The target is a glutaredoxin from Alteromonadales.

Target sequence: MDIMSEIEEHINNNAVIIFMKGTPEQPRCGFSATAVKALIACGETFSFIDILANPEIRAALPAYGDWPTFPQVWANGELIGGGDIVNELNQSGELKEIILEALKSAQIKNVLVDPAQIKQ

Starting antibody Fv, with heavy (H:) and light (L:) chains each numbered sequentially: VH: DVQLVESGGGLVQPGGSRKLSCAASGFTFSNYGMHWVRQAPEKGLEWVAYIKHVLAKKYYADTVKGRFTISRDNPKNTLFLQMTSLRSEDTAMYYCAREVKITKYNVDVLDVWGAGTTVTVSS VL: DIQLTQSPASLAVSLGQRVTISCRASESLGLFGRYYLQWYQQKPGQPPKLLIYAASNLESGVPARFSGSGSGTDFSLNIHPVEEDDIAMYFCQQHLKYPLTFGGGTKLEIK

A model of the two together, with the target as the first chain:
Amino acid sequence: MDIMSEIEEHINNNAVIIFMKGTPEQPRCGFSATAVKALIACGETFSFIDILANPEIRAALPAYGDWPTFPQVWANGELIGGGDIVNELNQSGELKEIILEALKSAQIKNVLVDPAQIKQ
Amino acid sequence: DVQLVESGGGLVQPGGSRKLSCAASGFTFSNYGMHWVRQAPEKGLEWVAYIKHVLAKKYYADTVKGRFTISRDNPKNTLFLQMTSLRSEDTAMYYCAREVKITKYNVDVLDVWGAGTTVTVSS
Amino acid sequence: DIQLTQSPASLAVSLGQRVTISCRASESLGLFGRYYLQWYQQKPGQPPKLLIYAASNLESGVPARFSGSGSGTDFSLNIHPVEEDDIAMYFCQQHLKYPLTFGGGTKLEIK
């Protein structure tokens, strides 16, 4: 599987995912720290990938998302944005609504998805 | 100088085929998604097709699905629209357009358009 | 599909007056705190040209007499003061969902 298809699987198979420098417990830059703190504050489940530990993803994700920087936060297969947009959405209360809607949509997909229709 | 130049239009009979080209210059073509948009005489704009710059994902309007194929040749900086089973309703000016993301707002726009090429489907 | 309904279909105004063009979407165009609605200008014999993106932001080089507003399903393009160079068709366009769709267009003429 090429790197673009791998990235797409991560994005599509996780209701909420952050691609960040470091981990949620040890963020390695201020933008990643801001974004992940906003996600943690929402109190809902999310996935992460540390792009410092995944150099092929780090190299390819900017082209995949048309987004030049990290972090990148994705919900329900759609890019929310980087640290600045995510922080703005958190301050307005919209981020939690987005996260809850993404989780709800993932539950609906899981119930309705026919395994024979999943591409592998 | 960013520029898009369409070619390949002309008169064609119903049921016929035609391949449109869009030559791109002044930017790194392989980094951008590309669209075809058409406009029938004295009418509005209708989106036709889109091809992403990654994974070569393709999207079509329902009115053209199964009849039109969008493709690109990145080394040649060229976008294509292969049209088959043409109908009179396909008569239009066909534009190619470049998609750009405005990162500050995370929105996509069609920022550069070609001058268009006309396809006329007539007996 | 998201339908965009523009009004009026055409209008003629005197130089210096205000024009308001309406675009109504069949469903909300909001996502992630942004509205995915653009306005394009098409002068006679020319391709469309981007005027406004994300409902209210002017594209570089567009005169300040153009403005956009709206939210949810209801959007407007405003031109004030109208100049002769503004004779054109105006289209709203959504980029939230495929298929991308355009409004039916508004033809602006000068009396």
């Amino acid at each position: 599987m090429d790197i673009m298809s791998e990235i797409e699987e991560h994005i599509n198979n996780n209701a909420v995912i952050i691609f960040m420098k470091g981990t949620p417990e040890q963020p390695r830059c201020g933008f990643s720290a801001t974004a992940v703190k906003a996600l943690i504050a929402c109190g809902e489940t999310f996935s992460f990938i540390d792009i410092l530990a995944n150099p092929e993803i780090r190299a390819a994700l900017p082209a995949y998302g048309d987004w030049p920087t990290f972090p990148q936060v994705w919900a329900n297969g759609e890019l929310i944005g980087g640290g600045d947009i995510v922080n703005e959405l958190n301050q307005s209360g919209e981020l939690k609504e987005i996260i809850l809607e993404a989780l709800k949509s993932a539950q609906i997909k899981n119930v309705l998805v026919d395994p024979a229709q999943i591409k592998q | 100088d960013v520029q898009l130049v369409e070619s390949g239009g002309g008169l064609v009979q119903p049921g016929g085929s035609r391949k449109l080209s869009c030559a791109a210059s002044g930017f790194t073509f392989s980094n951008y998604g590309m669209h075809w948009v058409r406009q029938a005489p004295e009418k509005g704009l209708e989106w036709v097709a889109y091809i992403k710059h990654v994974l070569a994902k393709k999207y079509y309007a329902d009115t053209v699905k199964g009849r039109f194929t969008i493709s690109r040749d990145n080394p040649k900086n060229t976008l294509f629209l292969q049209m088959t089973s043409l109908r009179s309703e396909d008569t239009a000016m066909y534009y190619c357009a470049r998609e750009v993301k405005i990162t500050k707002y995370n929105v996509d726009v069609l920022d550069v358009w070609g001058a268009g090429t006309t396809v006329t489907v007539s007996s | 599909d998201i339908q965009l309904t523009q009004s009026p279909a055409s209008l003629a105004v005197s130089l210096g007056q205000r024009v308001t063009i309406s675009c109504r979407a069949s469903e909300s165009l909001g996502l992630f705190g942004r509205y995915y609605l653009q306005w394009y200008q098409q002068k006679p014999g020319q391709p469309p040209k981007l005027l406004i993106y994300a409902a209210s932001n002017l594209e570089s080089g567009v005169p300040a007499r153009f403005s956009g507003s709206g939210s949810g399903t209801d959007f407007s393009l405003n031109i004030h003061p109208v100049e002769e160079d503004d004779i054109a068709m105006y289209f709203c366009q959504q980029h939230l969902k495929y298929p991308l769709t355009f409004g039916g267009g508004t033809k602006l003429e000068i009396k």

All structures and binding changes described here are computational predictions, not laboratory observations.

The first candidate is H:N31R+L:F32T, which is predicted to be strongly detrimental to binding compared with the starting design, our initial reference. In that design, H:N31 in CDR-H1 only grazes target D66, while L:F32 in CDR-L1 lies against target E78, L79, I80 and I98. The candidate cannot be placed reliably on the target, so its new contacts are unknown. Threonine probably covers too little of this largely hydrophobic patch, although the arginine may share the blame.

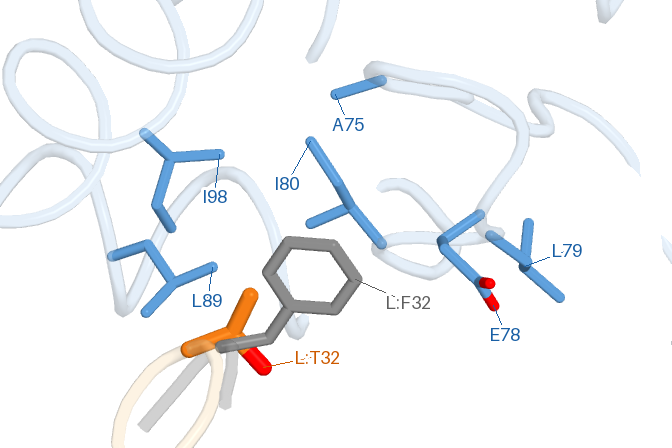
L:F32T overlaid on the reference pose, with the old side chain gray, the new one orange, and target residues including E78, L79, I80 and I98 blue. Only one of the repeated predictions is pictured each time, with dashes for its possible hydrogen bonds; the discussion ignores those that don't recur across predictions.

The H:L55S+H:T103I variant will presumably bind far more weakly than the reference. H:L55 in CDR-H2 rests on target M4, and H:T103 in CDR-H3 meets W67 and P68 in a target loop. No dependable complex emerges after the edits. Serine may give up a useful nonpolar contact with the methionine, or the branched isoleucine may fit the loop poorly.

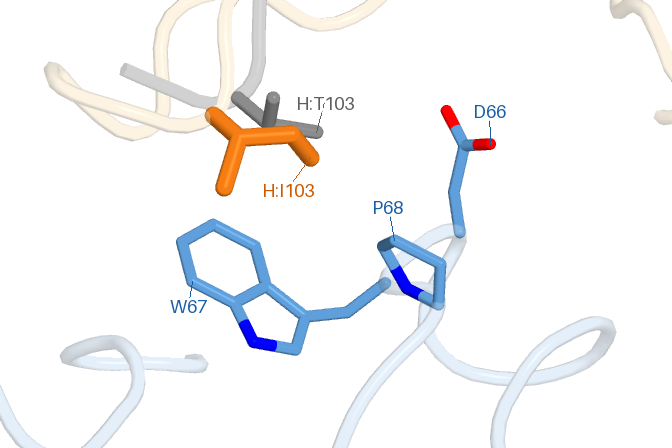
H:T103I beside target D66, W67 and P68.

Next comes H:K52I+H:K57N, whose computed binding is far weaker than that of the reference. Both lysines sit in CDR-H2, where H:K52 has no lasting contact with the target and H:K57 forms a salt bridge with target E8. The variant's placement is uncertain, but removing positive charge opposite an acidic surface is a plausible cost.

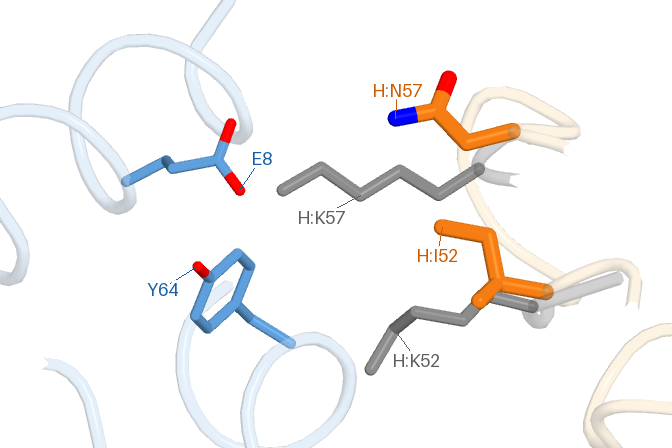
H:K52I and H:K57N superimposed on the reference pose near target E8 and Y64.

With H:L55G+H:T103E, binding drops sharply, according to the model, and no clear binding mode remains. Glycine has no side chain to replace the leucine against target M4, and it may loosen CDR-H2. Glutamate brings a negative charge to the position facing target W67 and P68, where nearby D66 could repel it.

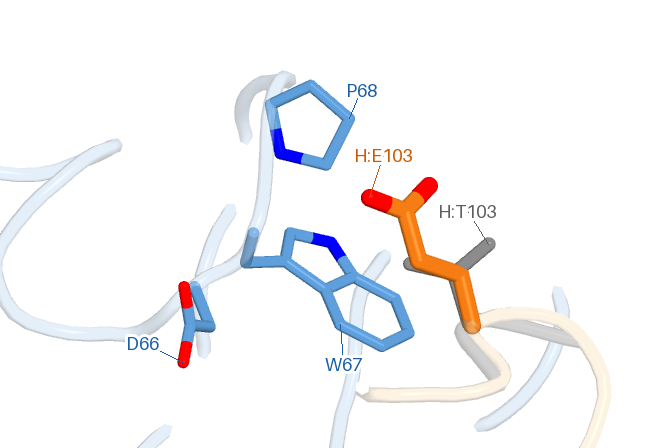
H:T103E laid over the reference pose, with target D66, W67 and P68.

H:K52R+H:T103A likely makes a much poorer binder than the reference. The arginine preserves the charge of a residue with no consistent target partner, while alanine trims the side chain touching target W67 and P68. Lost coverage of that loop is a reasonable suspicion, but without a trustworthy structure, disruption by the larger arginine cannot be excluded.

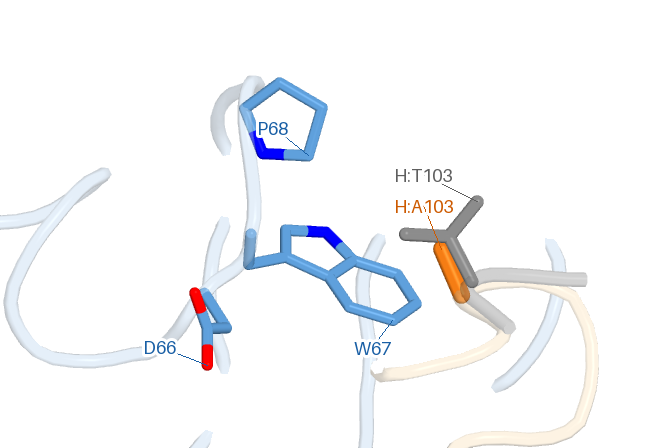
H:T103A set into the reference pose next to target D66, W67 and P68.

For binding to the target, H:K101S+L:R34N is expected to be highly detrimental. In the reference, H:K101 in CDR-H3 lies along target D66 and W67, and L:R34 in CDR-L1 forms a salt bridge with target E88. The candidate's own contacts are unresolved. Both edits trade a long, positive side chain for a short, neutral one, probably sacrificing reach as well as attraction.

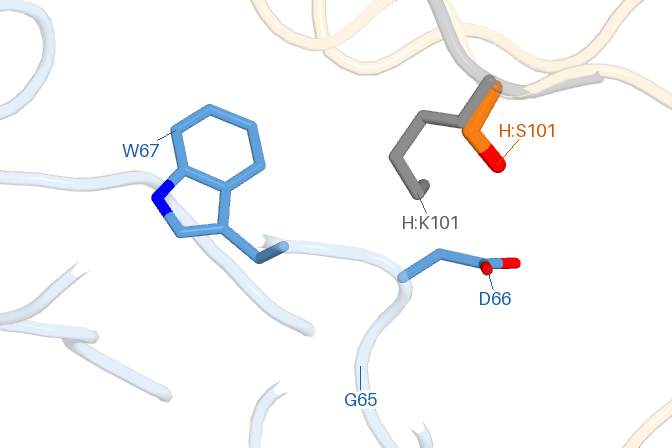
H:K101S overlaid on the reference pose near target G65, D66 and W67.

The H:T103Q+L:L31R variant is predicted to bind more strongly than the reference. H:Q103 keeps the threonine's contacts with target W67 and P68. In CDR-L1, L:L31 has no regular partner, whereas L:R31 reaches target E78 to form a salt bridge. Its neighbor L:F32 loses contact with target L79. The new charge pair seems the likeliest source of the gain, though neither edit is tested alone. Both are carried forward in the new reference.

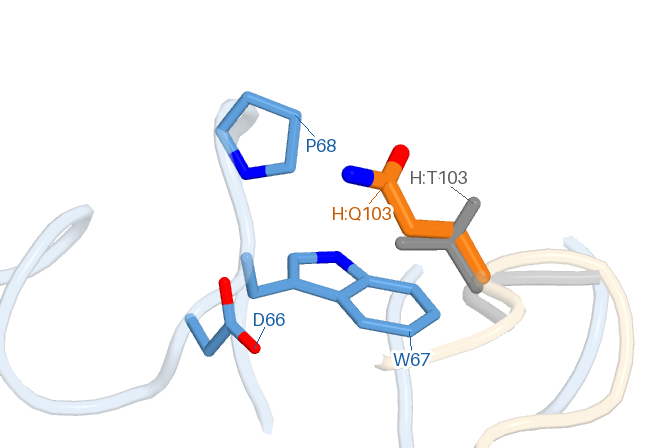
H:T103Q with target D66, W67 and P68.

The candidate assessed now is H:K101R+H:K104W, and its modelled binding is far weaker than that of the reference. H:R101 stays against target D66 and hydrogen-bonds to the G65 backbone, but lacks the lysine's contact with W67. Further along CDR-H3, H:K104 only brushes target I85, and the tryptophan merely skims W67, D84 and I85. H:E99 also ends up close to target D66. That repulsion, together with a large ring left mostly unused, may outweigh the new hydrogen bond.

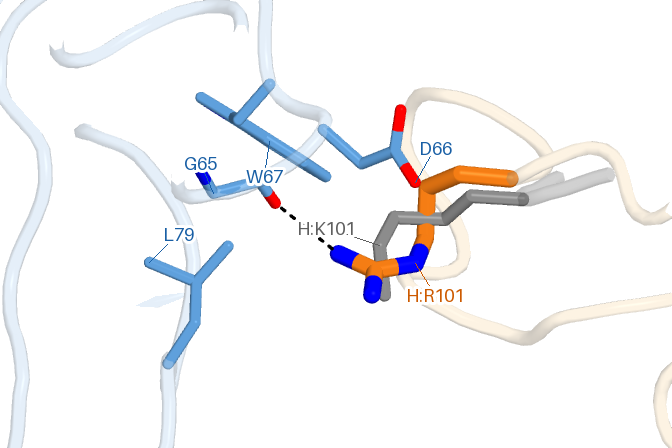
H:K101R among target G65, D66, W67 and L79.

On trying H:K101Y+L:F32W, predicted binding falls steeply, and the antibody finds no convincing position on the target. Tyrosine removes the flexible, positive side chain beside target D66 and W67. Tryptophan keeps L:32 aromatic, but may be too bulky for the spot that phenylalanine occupies against target E78, I80 and I98.

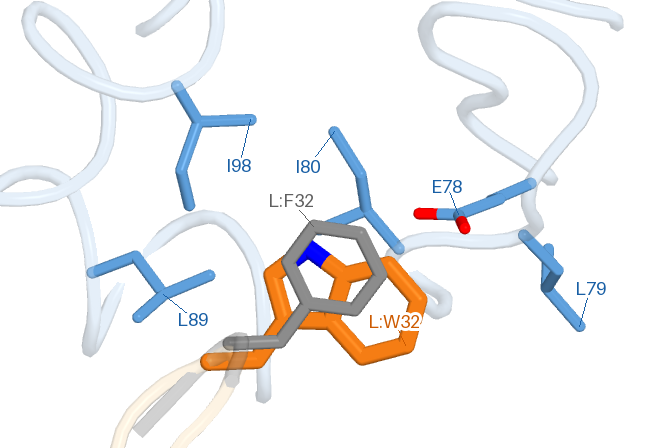
L:F32W superimposed on the reference pose, facing target E78, L79, I80, L89 and I98.

H:K57H+L:G30R yields what is expected to be a better binder than the reference. H:H57 replaces the lysine's salt bridge to target E8 with a hydrogen bond and close packing against the same residue. In CDR-L1, the previously unengaged L:G30 becomes an arginine that pairs with target E94, and L:R31 gains a salt bridge to target E101. A more positive loop appears to suit this acidic region, though the histidine may also contribute. This candidate becomes the reference.

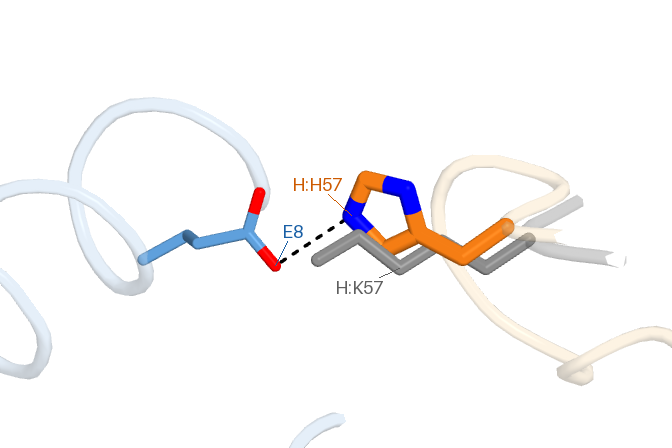
H:K57H beside target E8.

For target binding, H:L55T+L:F32Y is computed to be detrimental. In the current reference, H:L55 spans M4, S5 and E8 on a target helix. Threonine touches target Y64 instead, while H:V54 picks up target A63 and H:H57 stops packing against E8. L:Y32 retains the ring's contacts with target E78, I80 and I98 and adds a hydrogen bond to E78. The lost helix contacts may matter more than these additions.

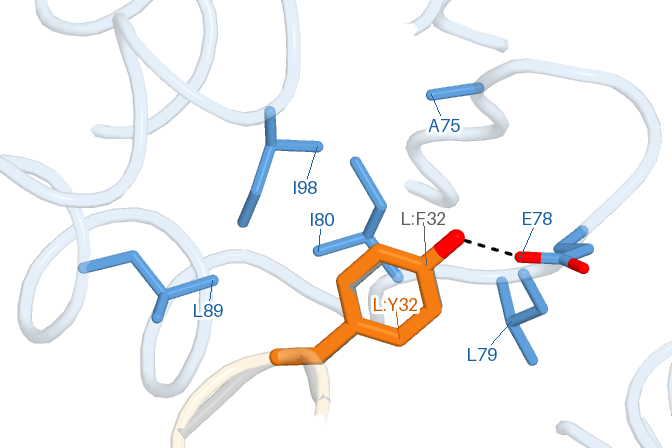
L:F32Y with target residues including E78, I80 and I98.

The H:N106M+L:G33H variant is expected to show weaker binding than the reference. H:N106 in CDR-H3 touches target W67 and hydrogen-bonds to the backbone of L79 and I80 in a target strand. Methionine contacts W67 and L79, but has no amide to supply those bonds. In CDR-L1, L:G33 hardly reaches target L89 and E94, whereas histidine presses against L89 and hydrogen-bonds to S92 and E94. Meanwhile, L:R34 exchanges its salt bridge with target E88 for a hydrogen bond to the I80 backbone, and H:K101 leaves target W67. The new interactions apparently fail to repay the old.

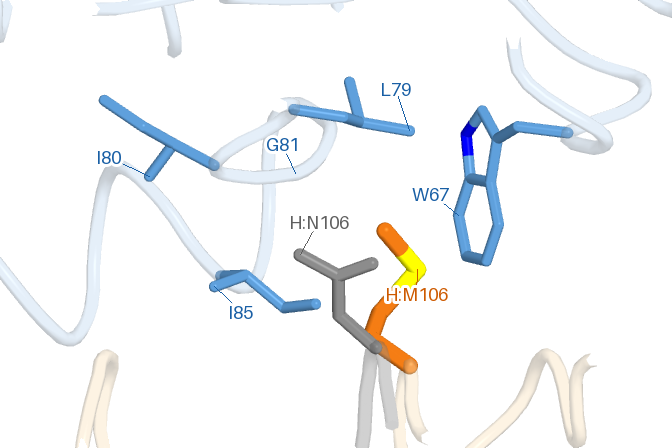
H:N106M near target W67, L79, I80, G81 and I85.

For H:K101R+L:G33S, the predicted binding is weaker than that of the reference. H:R101 again keeps target D66 and gains the G65 backbone while giving up W67. L:S33 turns the glycine's faint contact with target E94 into hydrogen bonding through both backbone and side chain. Losing W67 or the flexibility of glycine could offset the added bonds.

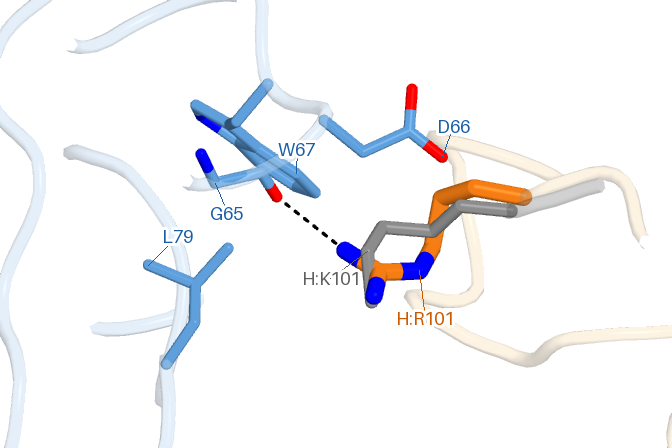
H:K101R alongside target G65, D66, W67 and L79.

With H:V54I+L:F32D, modelled binding drops a long way, leaving no reliable picture of the complex. H:V54 in CDR-H2 nestles against target M4 and Y64, where isoleucine might crowd the fit. Aspartate at L:32 is the more drastic change, since it removes the ring from target I80 and I98 and could repel target E78.

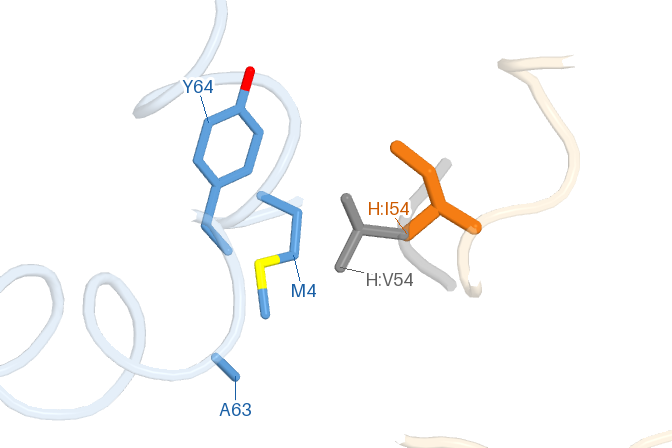
H:V54I laid over the reference pose, with target M4, A63 and Y64.

H:N106K+L:R31I is predicted to give a far poorer binder than the reference. Its contacts cannot be established, but both edits remove polar groups that the reference uses. Lysine is unlikely to reproduce the asparagine's hydrogen bonds to the backbone of target L79 and I80, and isoleucine cannot form the arginine's salt bridges with target E78 and E101.

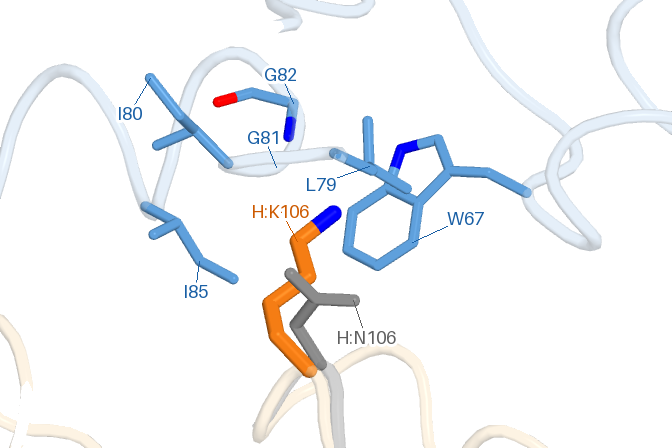
H:N106K set into the reference pose near target residues including W67, L79 and I80.

For binding, H:I102L+L:G33S is predicted to be detrimental. Neither isoleucine nor leucine at H:102 in CDR-H3 engages the target consistently, and L:S33 once more hydrogen-bonds to target E94, which glycine only grazes. The contacts do not explain this decline, though either edit might alter a loop's preferred shape.

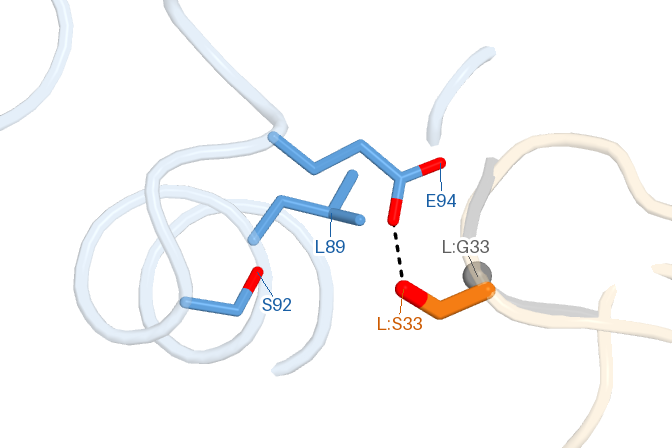
L:G33S with target L89, S92 and E94.

The L:R30F+L:F32I variant will, by the model's estimate, bind much more weakly than the reference. L:F30 still lies against target E94 but cannot form a salt bridge. L:I32 touches the same target residues as phenylalanine, E78, I80 and I98, and the L:G33 backbone gains a hydrogen bond to E94. The missing charge is a likely cost, and isoleucine may fill the patch less well than a flat ring.

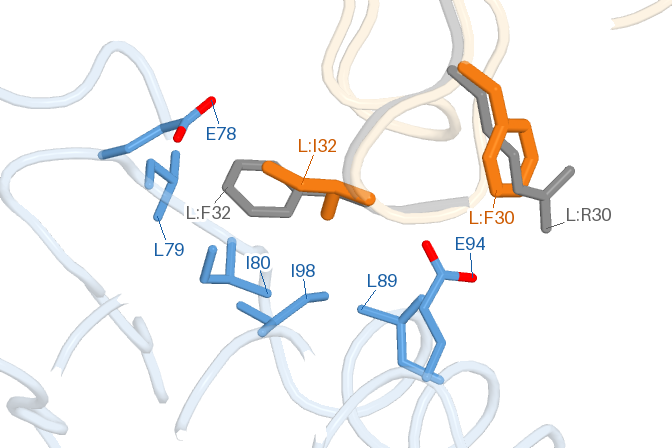
L:R30F and L:F32I facing target residues including E78, I80, E94 and I98.

The best design overall carries H:K57H+H:T103Q+L:G30R+L:L31R. It is predicted to bind far better than the starting antibody, with moderate confidence in its modelled interface.

Final sequence: VH: DVQLVESGGGLVQPGGSRKLSCAASGFTFSNYGMHWVRQAPEKGLEWVAYIKHVLAHKYYADTVKGRFTISRDNPKNTLFLQMTSLRSEDTAMYYCAREVKIQKYNVDVLDVWGAGTTVTVSS VL: DIQLTQSPASLAVSLGQRVTISCRASESLRRFGRYYLQWYQQKPGQPPKLLIYAASNLESGVPARFSGSGSGTDFSLNIHPVEEDDIAMYFCQQHLKYPLTFGGGTKLEIK

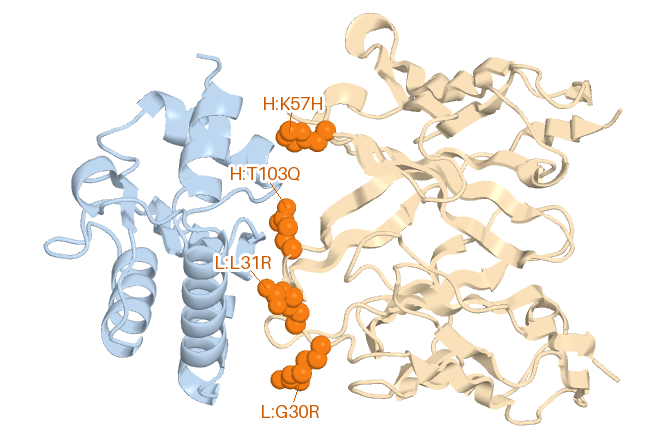
The final complex, with the target pale blue, the antibody pale orange, and side chains changed from the start as orange spheres.

The predictions favor a positive CDR-L1 opposite the target's glutamates: L:R30 for E94, L:R31 for E78 and E101, and L:R34 for E88. Within that loop, they prefer phenylalanine at L:32 against target I80 and I98, and glycine at L:33.

In CDR-H3, they favor lysine at H:101 along target D66 and W67, a neutral, polar glutamine at H:103 against W67 and P68, and the asparagine amide at H:106 for the backbone of L79 and I80. In CDR-H2, the preferred arrangement has nonpolar H:V54 and H:L55 around target M4, with H:H53 hydrogen-bonding to the target's A63 backbone and H:H57 to target E8.

The predictions argue against stripping the arginines from CDR-L1, placing acidic residues near target D66 or E78, shortening H:L55, or trading existing packing for extra hydrogen bonds. Because every candidate combines edits, each of these single-position preferences remains an inference.